The target is a phosphoglycerate mutase from the Terrabacteria group: MGKKLYLVRHGETQFNVEHRVQGWCDSPLTARGREQARTVGRYFEERGIAFDHVYCSTSERASDTLELMTSMPYTRLRGLKEMNFGKLEGLPDYLCAKTPEECVSYYLPFGGDSSDWVRDRMVETLTQVMSQEGHERVLAVSHGGANYNFLRAVYHAAKEELARGWGNCLILVFDFEDGVFSFEQAIRLE

The starting binder is a nanobody (VHH): EVQLVESGGGVVQPGGSLRLSCAASGFTSSLHIMYWYRQAAGIERELIARITSQGELDYVDSVKGRFTISRDNSENTMYLQMNSLRAEDTGLYYCAKIGFIEEDGPVSYIWGQGTLVTVSS

Predicted starting complex, target first:
Amino acid sequence: MGKKLYLVRHGETQFNVEHRVQGWCDSPLTARGREQARTVGRYFEERGIAFDHVYCSTSERASDTLELMTSMPYTRLRGLKEMNFGKLEGLPDYLCAKTPEECVSYYLPFGGDSSDWVRDRMVETLTQVMSQEGHERVLAVSHGGANYNFLRAVYHAAKEELARGWGNCLILVFDFEDGVFSFEQAIRLE
Amino acid sequence: EVQLVESGGGVVQPGGSLRLSCAASGFTSSLHIMYWYRQAAGIERELIARITSQGELDYVDSVKGRFTISRDNSENTMYLQMNSLRAEDTGLYYCAKIGFIEEDGPVSYIWGQGTLVTVSS
Repeated sequence: MGKKLYLVRHGETQFNVEHRVQGWCDSPLTARGREQARTVGRYFEERGIAFDHVYCSTSERASDTLELMTSMPYTRLRGLKEMNFGKLEGLPDYLCAKTPEECVSYYLPFGGDSSDWVRDRMVETLTQVMSQEGHERVLAVSHGGANYNFLRAVYHAAKEELARGWGNCLILVFDFEDGVFSFEQAIRLE
Repeated sequence: EVQLVESGGGVVQPGGSLRLSCAASGFTSSLHIMYWYRQAAGIERELIARITSQGELDYVDSVKGRFTISRDNSENTMYLQMNSLRAEDTGLYYCAKIGFIEEDGPVSYIWGQGTLVTVSS
């Protein structure tokens, strides 16, 4: 029987509402963001979904979201951080790349990351997490771009899934067996 | 201890071929994304080839069709076959992997020491 990863985008933040670039910079959860996180927690509880280990990004918005979903001890990993947008951090998001394909190089002149680096970093981080003994059901809270870049590495129809909506607290579920992830489903509670 | 050791560099004329090896120890390289980088004098290291744990291969445009990355999992070794070599391929060639992720530690590469390739007429 394979292992399962539940990978969740953090709840709504002030910068999400303001349409500001939010990679390595951070802003607080909104009241709606906090309620989104609690709704995810209730969903897991009502379905009897329990976790052996829980993780989040080192960004405070991710740990704040996780703490509203569960009371379990958790580990923060820098490998789960969002893309760094460099000099665009905090600026209006209409300045951002228009397509996922552009994200490979668009932010490099600003001192930001390539989306290919984010993809590889997320794959290596989550593979290391899931390969540990006793990690049969794992919860991880990360970010919108980071989670999409992970999904596109392991699922051929990632762009179709993105088009179905990529909201805060989106839950992505993956099976993991013999070092290989496969996408099971997206759970959208809003 | 995790190590990457490159070998197979040397001096070759334009149009020639070389095969580089990257021997891994302390981990199972087939379970990880592995990279080849090169560094010409006075220039930053540049990614040239990548192989994933599932065997996906990627190359930068400047080496497509001339370079082939592969691996032998029984020897825990990755290779770079370099054909039709040009003067601009001269440089120090490194293999790399993303380092093991620690809790609050930075995410960085693990590098080999490099092997020198000189393409000269």

The site centers on a helical stretch of the target carrying Trp117, Asp120 and Glu124. The binder's CDR1 loop hydrogen-bonds to both acids, CDR2 adds a salt bridge to Asp120, and CDR3 lies against the tryptophan. Residues are numbered sequentially along each chain, not by an antibody scheme.

Nothing here has been measured in a lab: the structures and all effects on binding are computed predictions. Each round edits the incumbent, the best design so far.

## Round 1: Positions 32 and 100

What does p.His32Lys/p.Phe100Ser do? It is predicted to be very harmful. The binder's His32 rests against the target's Glu124 and hydrogen-bonds to it, while Phe100 in CDR3 only grazes target Gln128. Lysine might seem a natural partner for an acid, but the variant cannot be placed reliably on the target, and neither edit can be blamed alone.

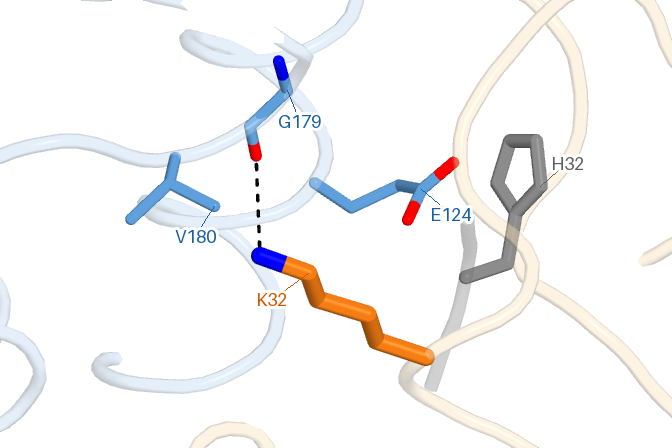
The p.His32Lys edit, old side chain in gray and new in orange, with target Glu124, Gly179 and Val180 in blue. Throughout, dashed lines are the polar contacts of just the one model drawn; some don't hold up in repeat predictions, and the text doesn't count them.

## Round 2: Positions 101 and 109

How does CDR3 take p.Ile101Tyr/p.Tyr109Leu? The prediction is strongly harmful. Binder Ile101 sits against target Thr125 and Gln128, with a backbone hydrogen bond to the latter, and binder Tyr109 leans on target Trp117. No convincing complex emerges, perhaps because adding one ring and removing another spoils the fit.

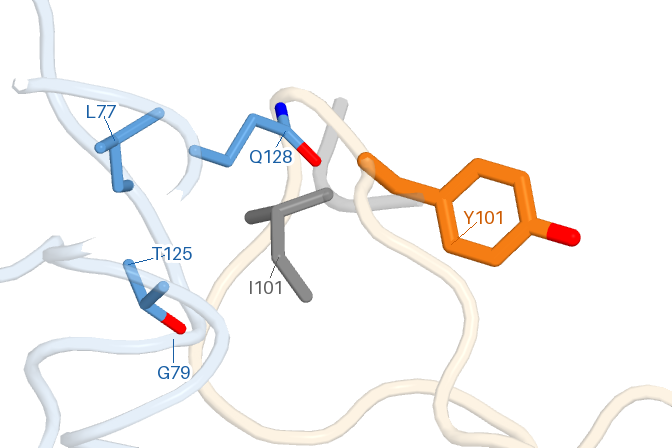
The p.Ile101Tyr edit laid onto the incumbent's pose, with target Thr125 and Gln128.

## Round 3: A ring at 105

What about p.Gly105Tyr alone? This edit is predicted to be severely harmful. Gly105 in CDR3 only brushes target Arg78, yet with tyrosine there the binder's placement becomes uncertain. So faint a contact does not explain the loss.

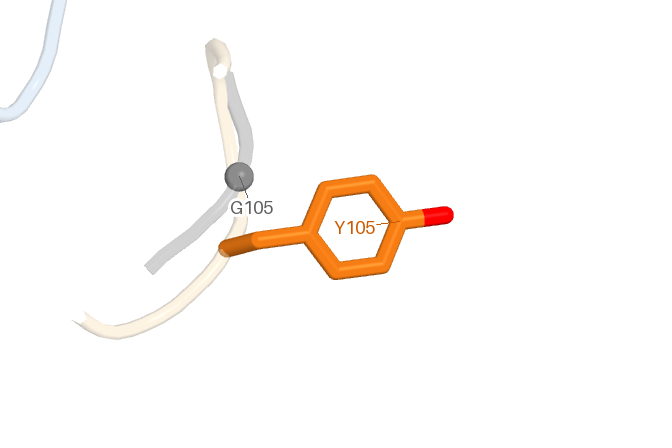
The p.Gly105Tyr edit, with no target residue close enough to draw.

## Round 4: An acid at 105

And p.Gly105Asp? It is predicted to be harmful. Like glycine, the aspartate hardly meets target Arg78. Binder Arg50 gains packing against target Asp120, but binder Ile98, Val107 and Tyr109 all lose theirs against target Trp117, which plausibly accounts for the decline.

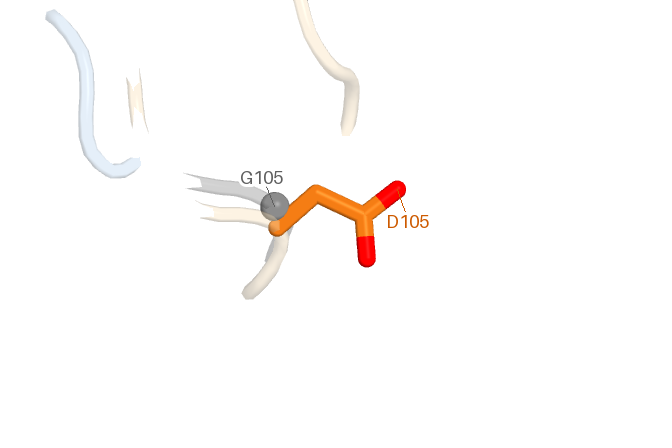
The p.Gly105Asp edit, with no target residue within drawing range.

## Round 5: Positions 33 and 50

Where does p.Ile33Asn/p.Arg50His lead? The pair is expected to be very harmful. In the incumbent, Ile33 covers target Asp120 and Val123, and Arg50 forms the salt bridge to that same aspartate. The variant has no dependable binding mode, possibly because it gives up a nonpolar surface and a firm positive charge together.

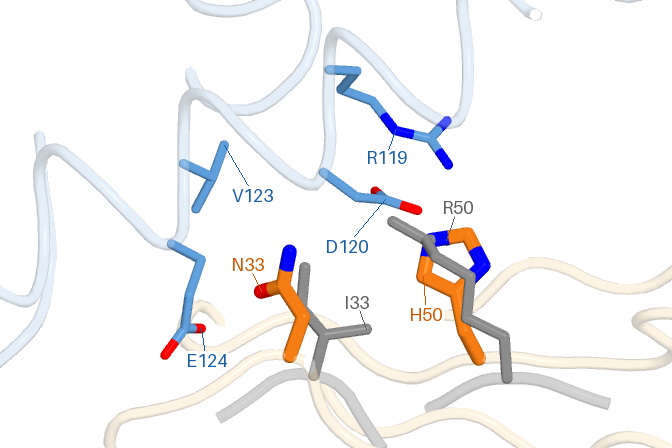
The p.Ile33Asn/p.Arg50His edits with target Arg119, Asp120 and Val123.

## Round 6: Positions 50 and 98

How does p.Arg50Glu/p.Ile98Leu compare? It is modelled as harmful. Binder Arg50 pairs with target Asp120 while sitting near the like-charged target Arg119. Glutamate reverses this, pairing with the arginine and facing the acid. Binder Asp58 also comes close to target Asp116, another possible repulsion. Leu98 in CDR3 keeps isoleucine's target partners, Trp117, Asp120 and Glu124.

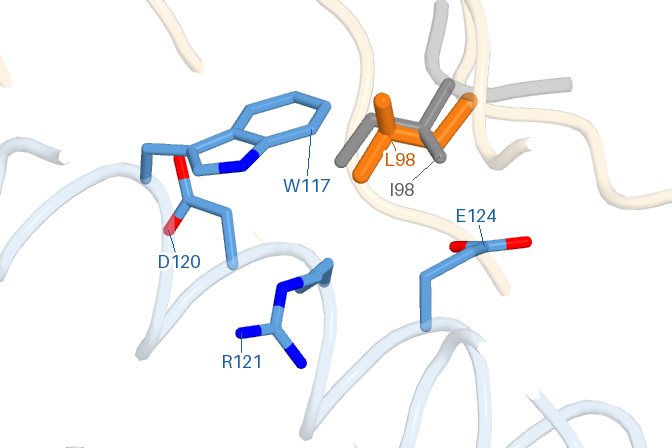
The p.Ile98Leu edit with target Trp117, Asp120 and Glu124.

## Round 7: Positions 33 and 101

What follows from p.Ile33Arg/p.Ile101His? The result is predicted to be highly harmful. Both binder isoleucines provide packing, one on target Asp120 and Val123, the other on target Thr125 and Gln128. Their replacements leave no trustworthy complex, suggesting that nearby acids do not guarantee a welcome for basic side chains.

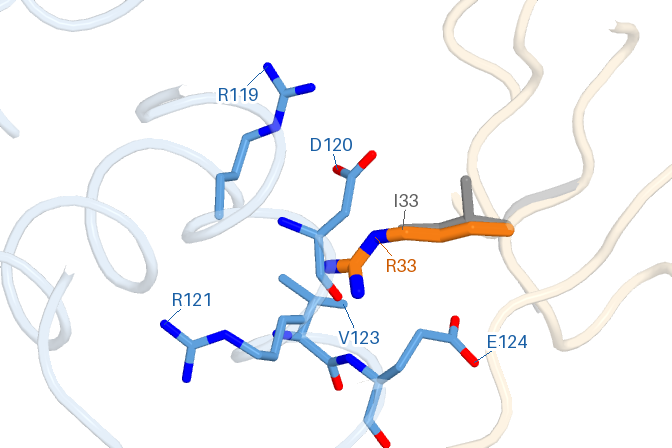
The p.Ile33Arg edit laid onto the incumbent's pose, with target Arg119, Asp120 and Val123.

## Round 8: Leucine at 98

What does p.Ile98Leu do by itself? It is predicted to be harmful. Leucine still meets target Trp117, Asp120 and Glu124, and binder Gln54 even gains a hydrogen bond to the backbone of target Phe181. The contacts do not explain the drop, though isoleucine's branching may fit better. This edit could account for some or all of round 6's loss.

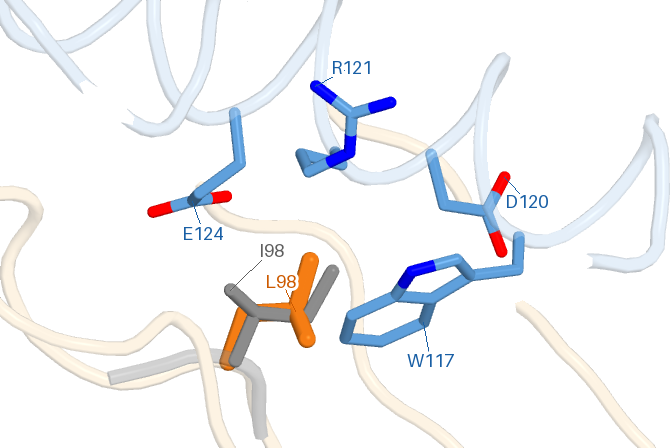
The lone p.Ile98Leu edit with target Trp117, Asp120, Arg121 and Glu124.

## Round 9: Asparagine at 98

How about p.Ile98Asn? Here the predicted effect is very harmful. A polar amide replaces the hydrocarbon lying against target Trp117, Asp120 and Glu124, and the binder finds no clear placement. Taken with leucine, this suggests that the position needs both nonpolar character and a particular shape.

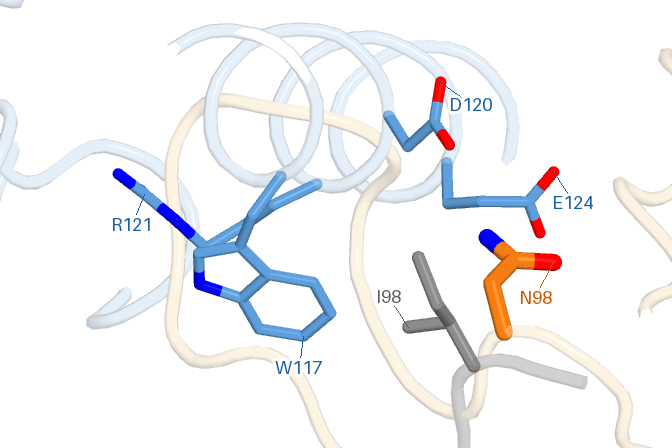
The p.Ile98Asn edit laid onto the incumbent's pose, with target Trp117, Asp120 and Glu124.

## Round 10: Two lysines

How does CDR1 respond to p.Ile33Lys/p.Tyr35Lys? The lysines are computed to be severely harmful. They replace binder Ile33, which packs against target Asp120 and Val123, and binder Tyr35, which hydrogen-bonds to that aspartate. No reliable complex results, so extra positive charge seems a poor substitute for those specific contacts.

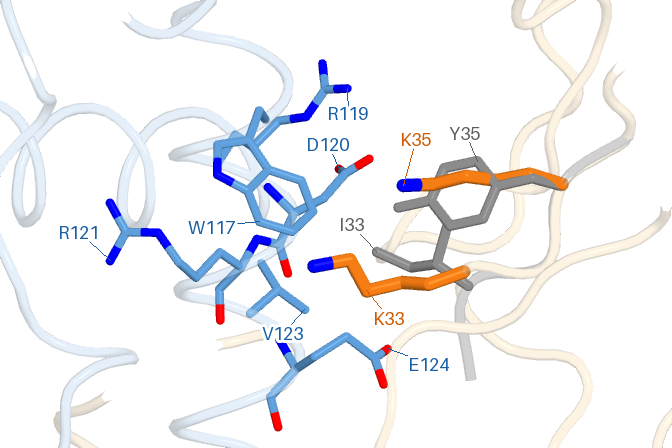
The p.Ile33Lys/p.Tyr35Lys edits laid onto the incumbent's pose, with target Asp120 and Val123.

## Round 11: Positions 35 and 105

What happens with p.Tyr35His/p.Gly105Tyr? The combination is predicted to be strongly harmful. Histidine may be too short to reach target Asp120 as binder Tyr35 does, but the structure is too uncertain to tell. Since p.Gly105Tyr is already very harmful alone, histidine's own effect stays unknown.

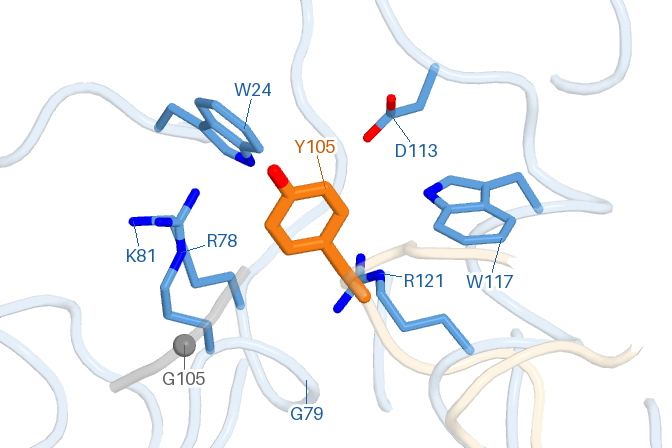
The p.Gly105Tyr edit laid onto the incumbent's pose, with target Trp24, Arg78 and Trp117.

## Round 12: Positions 98 and 104

How does p.Ile98Leu/p.Asp104Glu fare? It comes out as very harmful in the prediction. Binder Ile98 packs at the center of the site, whereas binder Asp104 only skims target Thr58, Arg76 and Arg78. The variant has no settled placement. Leucine alone costs less, so the longer acid probably adds harm, for reasons the contacts do not reveal.

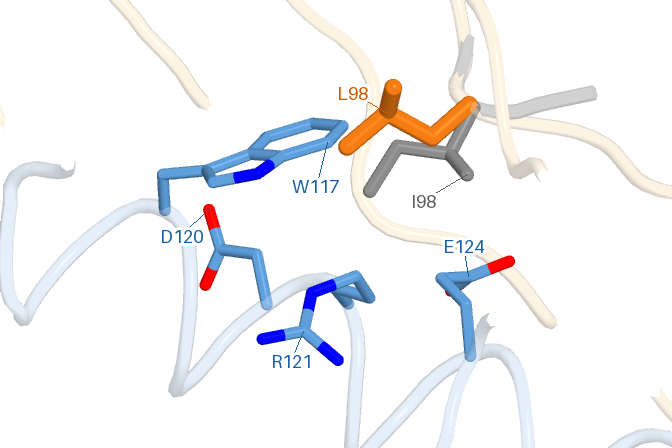
The p.Ile98Leu edit laid onto the incumbent's pose, with target Trp117, Asp120 and Glu124.

## Round 13: An acid at 100

What comes of p.Phe100Asp? It is predicted to be helpful, and the variant replaces the starting design as incumbent. Old and new side chains both just graze target Gln128, but neighboring binder Gly99 gains a backbone hydrogen bond to it. The benefit may come from a small adjustment of CDR3, or from shedding a ring that does little packing on the target.

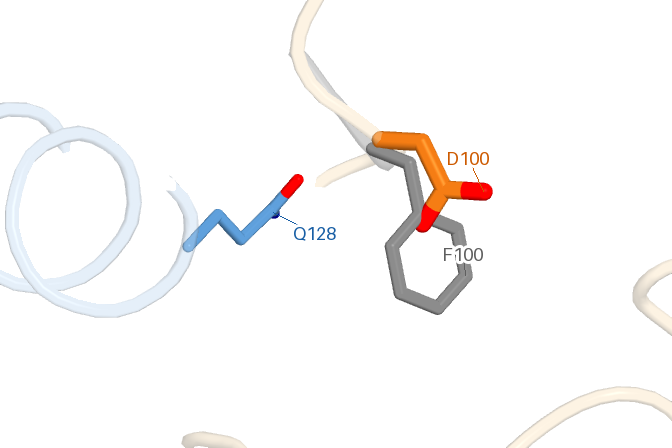
The p.Phe100Asp edit with target Gln128.

## Round 14: Positions 107 and 108

Where does p.Val107Trp/p.Ser108Gly take the design? The pair is expected to be highly harmful and is dropped. Binder Val107 nestles against target Trp117 and Arg121, while binder Ser108 has no lasting target contact. A bulky ring beside a more flexible backbone may unsettle CDR3, but no dependable structure emerges to check this.

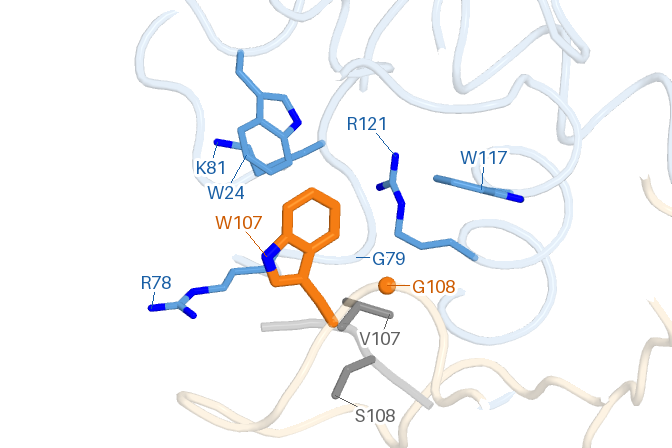
The p.Val107Trp/p.Ser108Gly edits with target Arg78, Trp117 and Arg121.

## Round 15: Two serines

What is the effect of p.Ser29Leu/p.Ser53Asn? Together they are predicted to be helpful, and both carry forward. In CDR2, Ser53 scarcely reaches target Gly179, whereas the longer asparagine hydrogen-bonds to that residue's backbone and to target Thr127. Binder Lys97 also gains a salt bridge to target Glu124. Position 29 in CDR1 makes no stable contact either way, so asparagine is the likelier contributor, although it is not tested alone.

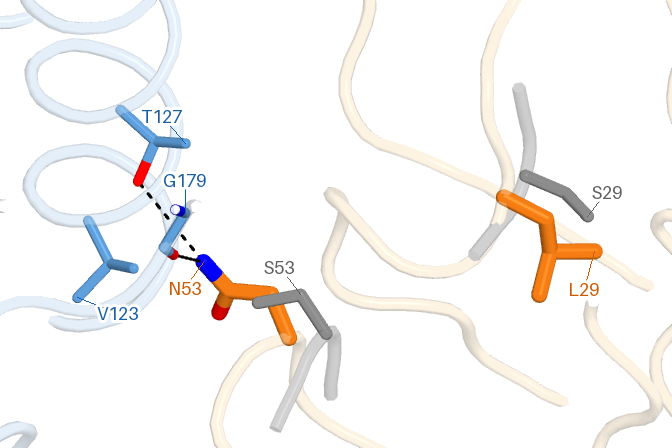
The p.Ser29Leu/p.Ser53Asn edits with target Val123, Thr127 and Gly179.

## Round 16: Two acids

How does p.Gly105Glu/p.Val107Asp turn out? It is predicted to be very helpful and gives a new incumbent. Binder position 105 loses its faint touch on target Arg78. At binder position 107, valine lies against target Arg78, Trp117 and Arg121, while aspartate keeps only the tryptophan.

Elsewhere, binder Ile101 shifts from target Thr125 to Arg121 and Glu124, binder Gln54 gains packing on target Phe181, and binder Gly99 and Ile101 lose their backbone hydrogen bonds to target Gln128. CDR3 appears to resettle. The acids may suit the nearby target arginines, but neither forms a salt bridge, and neither can take the credit alone.

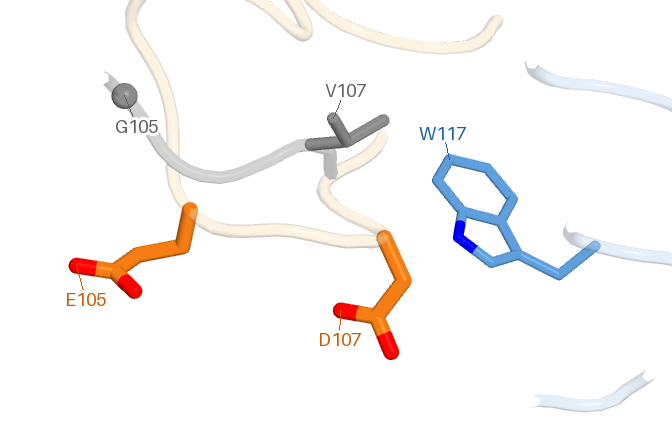
The p.Gly105Glu/p.Val107Asp edits with target Trp117, the old binder laid onto the new pose.

## What this target wants

The best design overall carries p.Ser29Leu/p.Ser53Asn/p.Phe100Asp/p.Gly105Glu/p.Val107Asp. It is predicted to be far better than the start, with a confidently modelled interface.

Its sequence is: EVQLVESGGGVVQPGGSLRLSCAASGFTLSLHIMYWYRQAAGIERELIARITNQGELDYVDSVKGRFTISRDNSENTMYLQMNSLRAEDTGLYYCAKIGDIEEDEPDSYIWGQGTLVTVSS

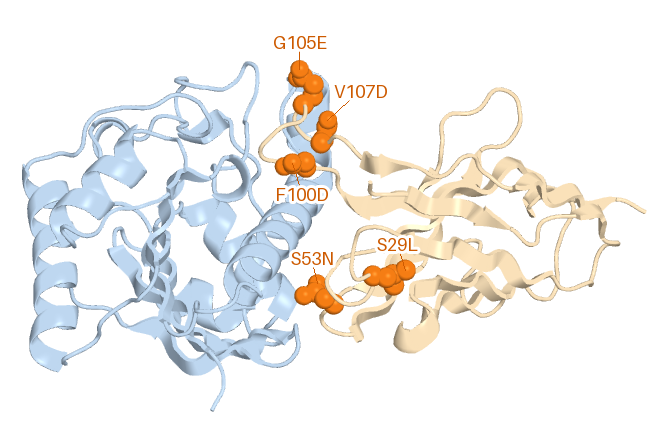
The final complex, target in pale blue and binder in pale orange, with side chains that differ from the start as orange spheres.

Around the target's Asp120 and Glu124, the predictions favor well-placed polar partners: binder Tyr35 and Arg50 for the first, His32 and Lys97 for the second. Beside them they favor nonpolar packing, with binder Ile33 over target Val123 and binder Ile98 against target Trp117, which the binder's Asp107 and Tyr109 also touch. The evidence is cleanest for Ile98, where even leucine is predicted to weaken binding.

At one edge, the favored design uses the amides of binder Asn53 and Gln54 to hydrogen-bond to the target backbone at Gly179 and Phe181. At the other, it has a more acidic CDR3, with Ile101 on target Arg78, Arg121 and Glu124, Glu102 along target Leu77 to Gly79, and Pro106 on target Trp24.

The predictions disfavor tyrosine at binder position 105 and changes that pull CDR3 off target Trp117. On the weaker evidence of paired edits, they also argue against tryptophan at binder position 107 and against adding lysine or arginine to CDR1 simply because the target offers acids.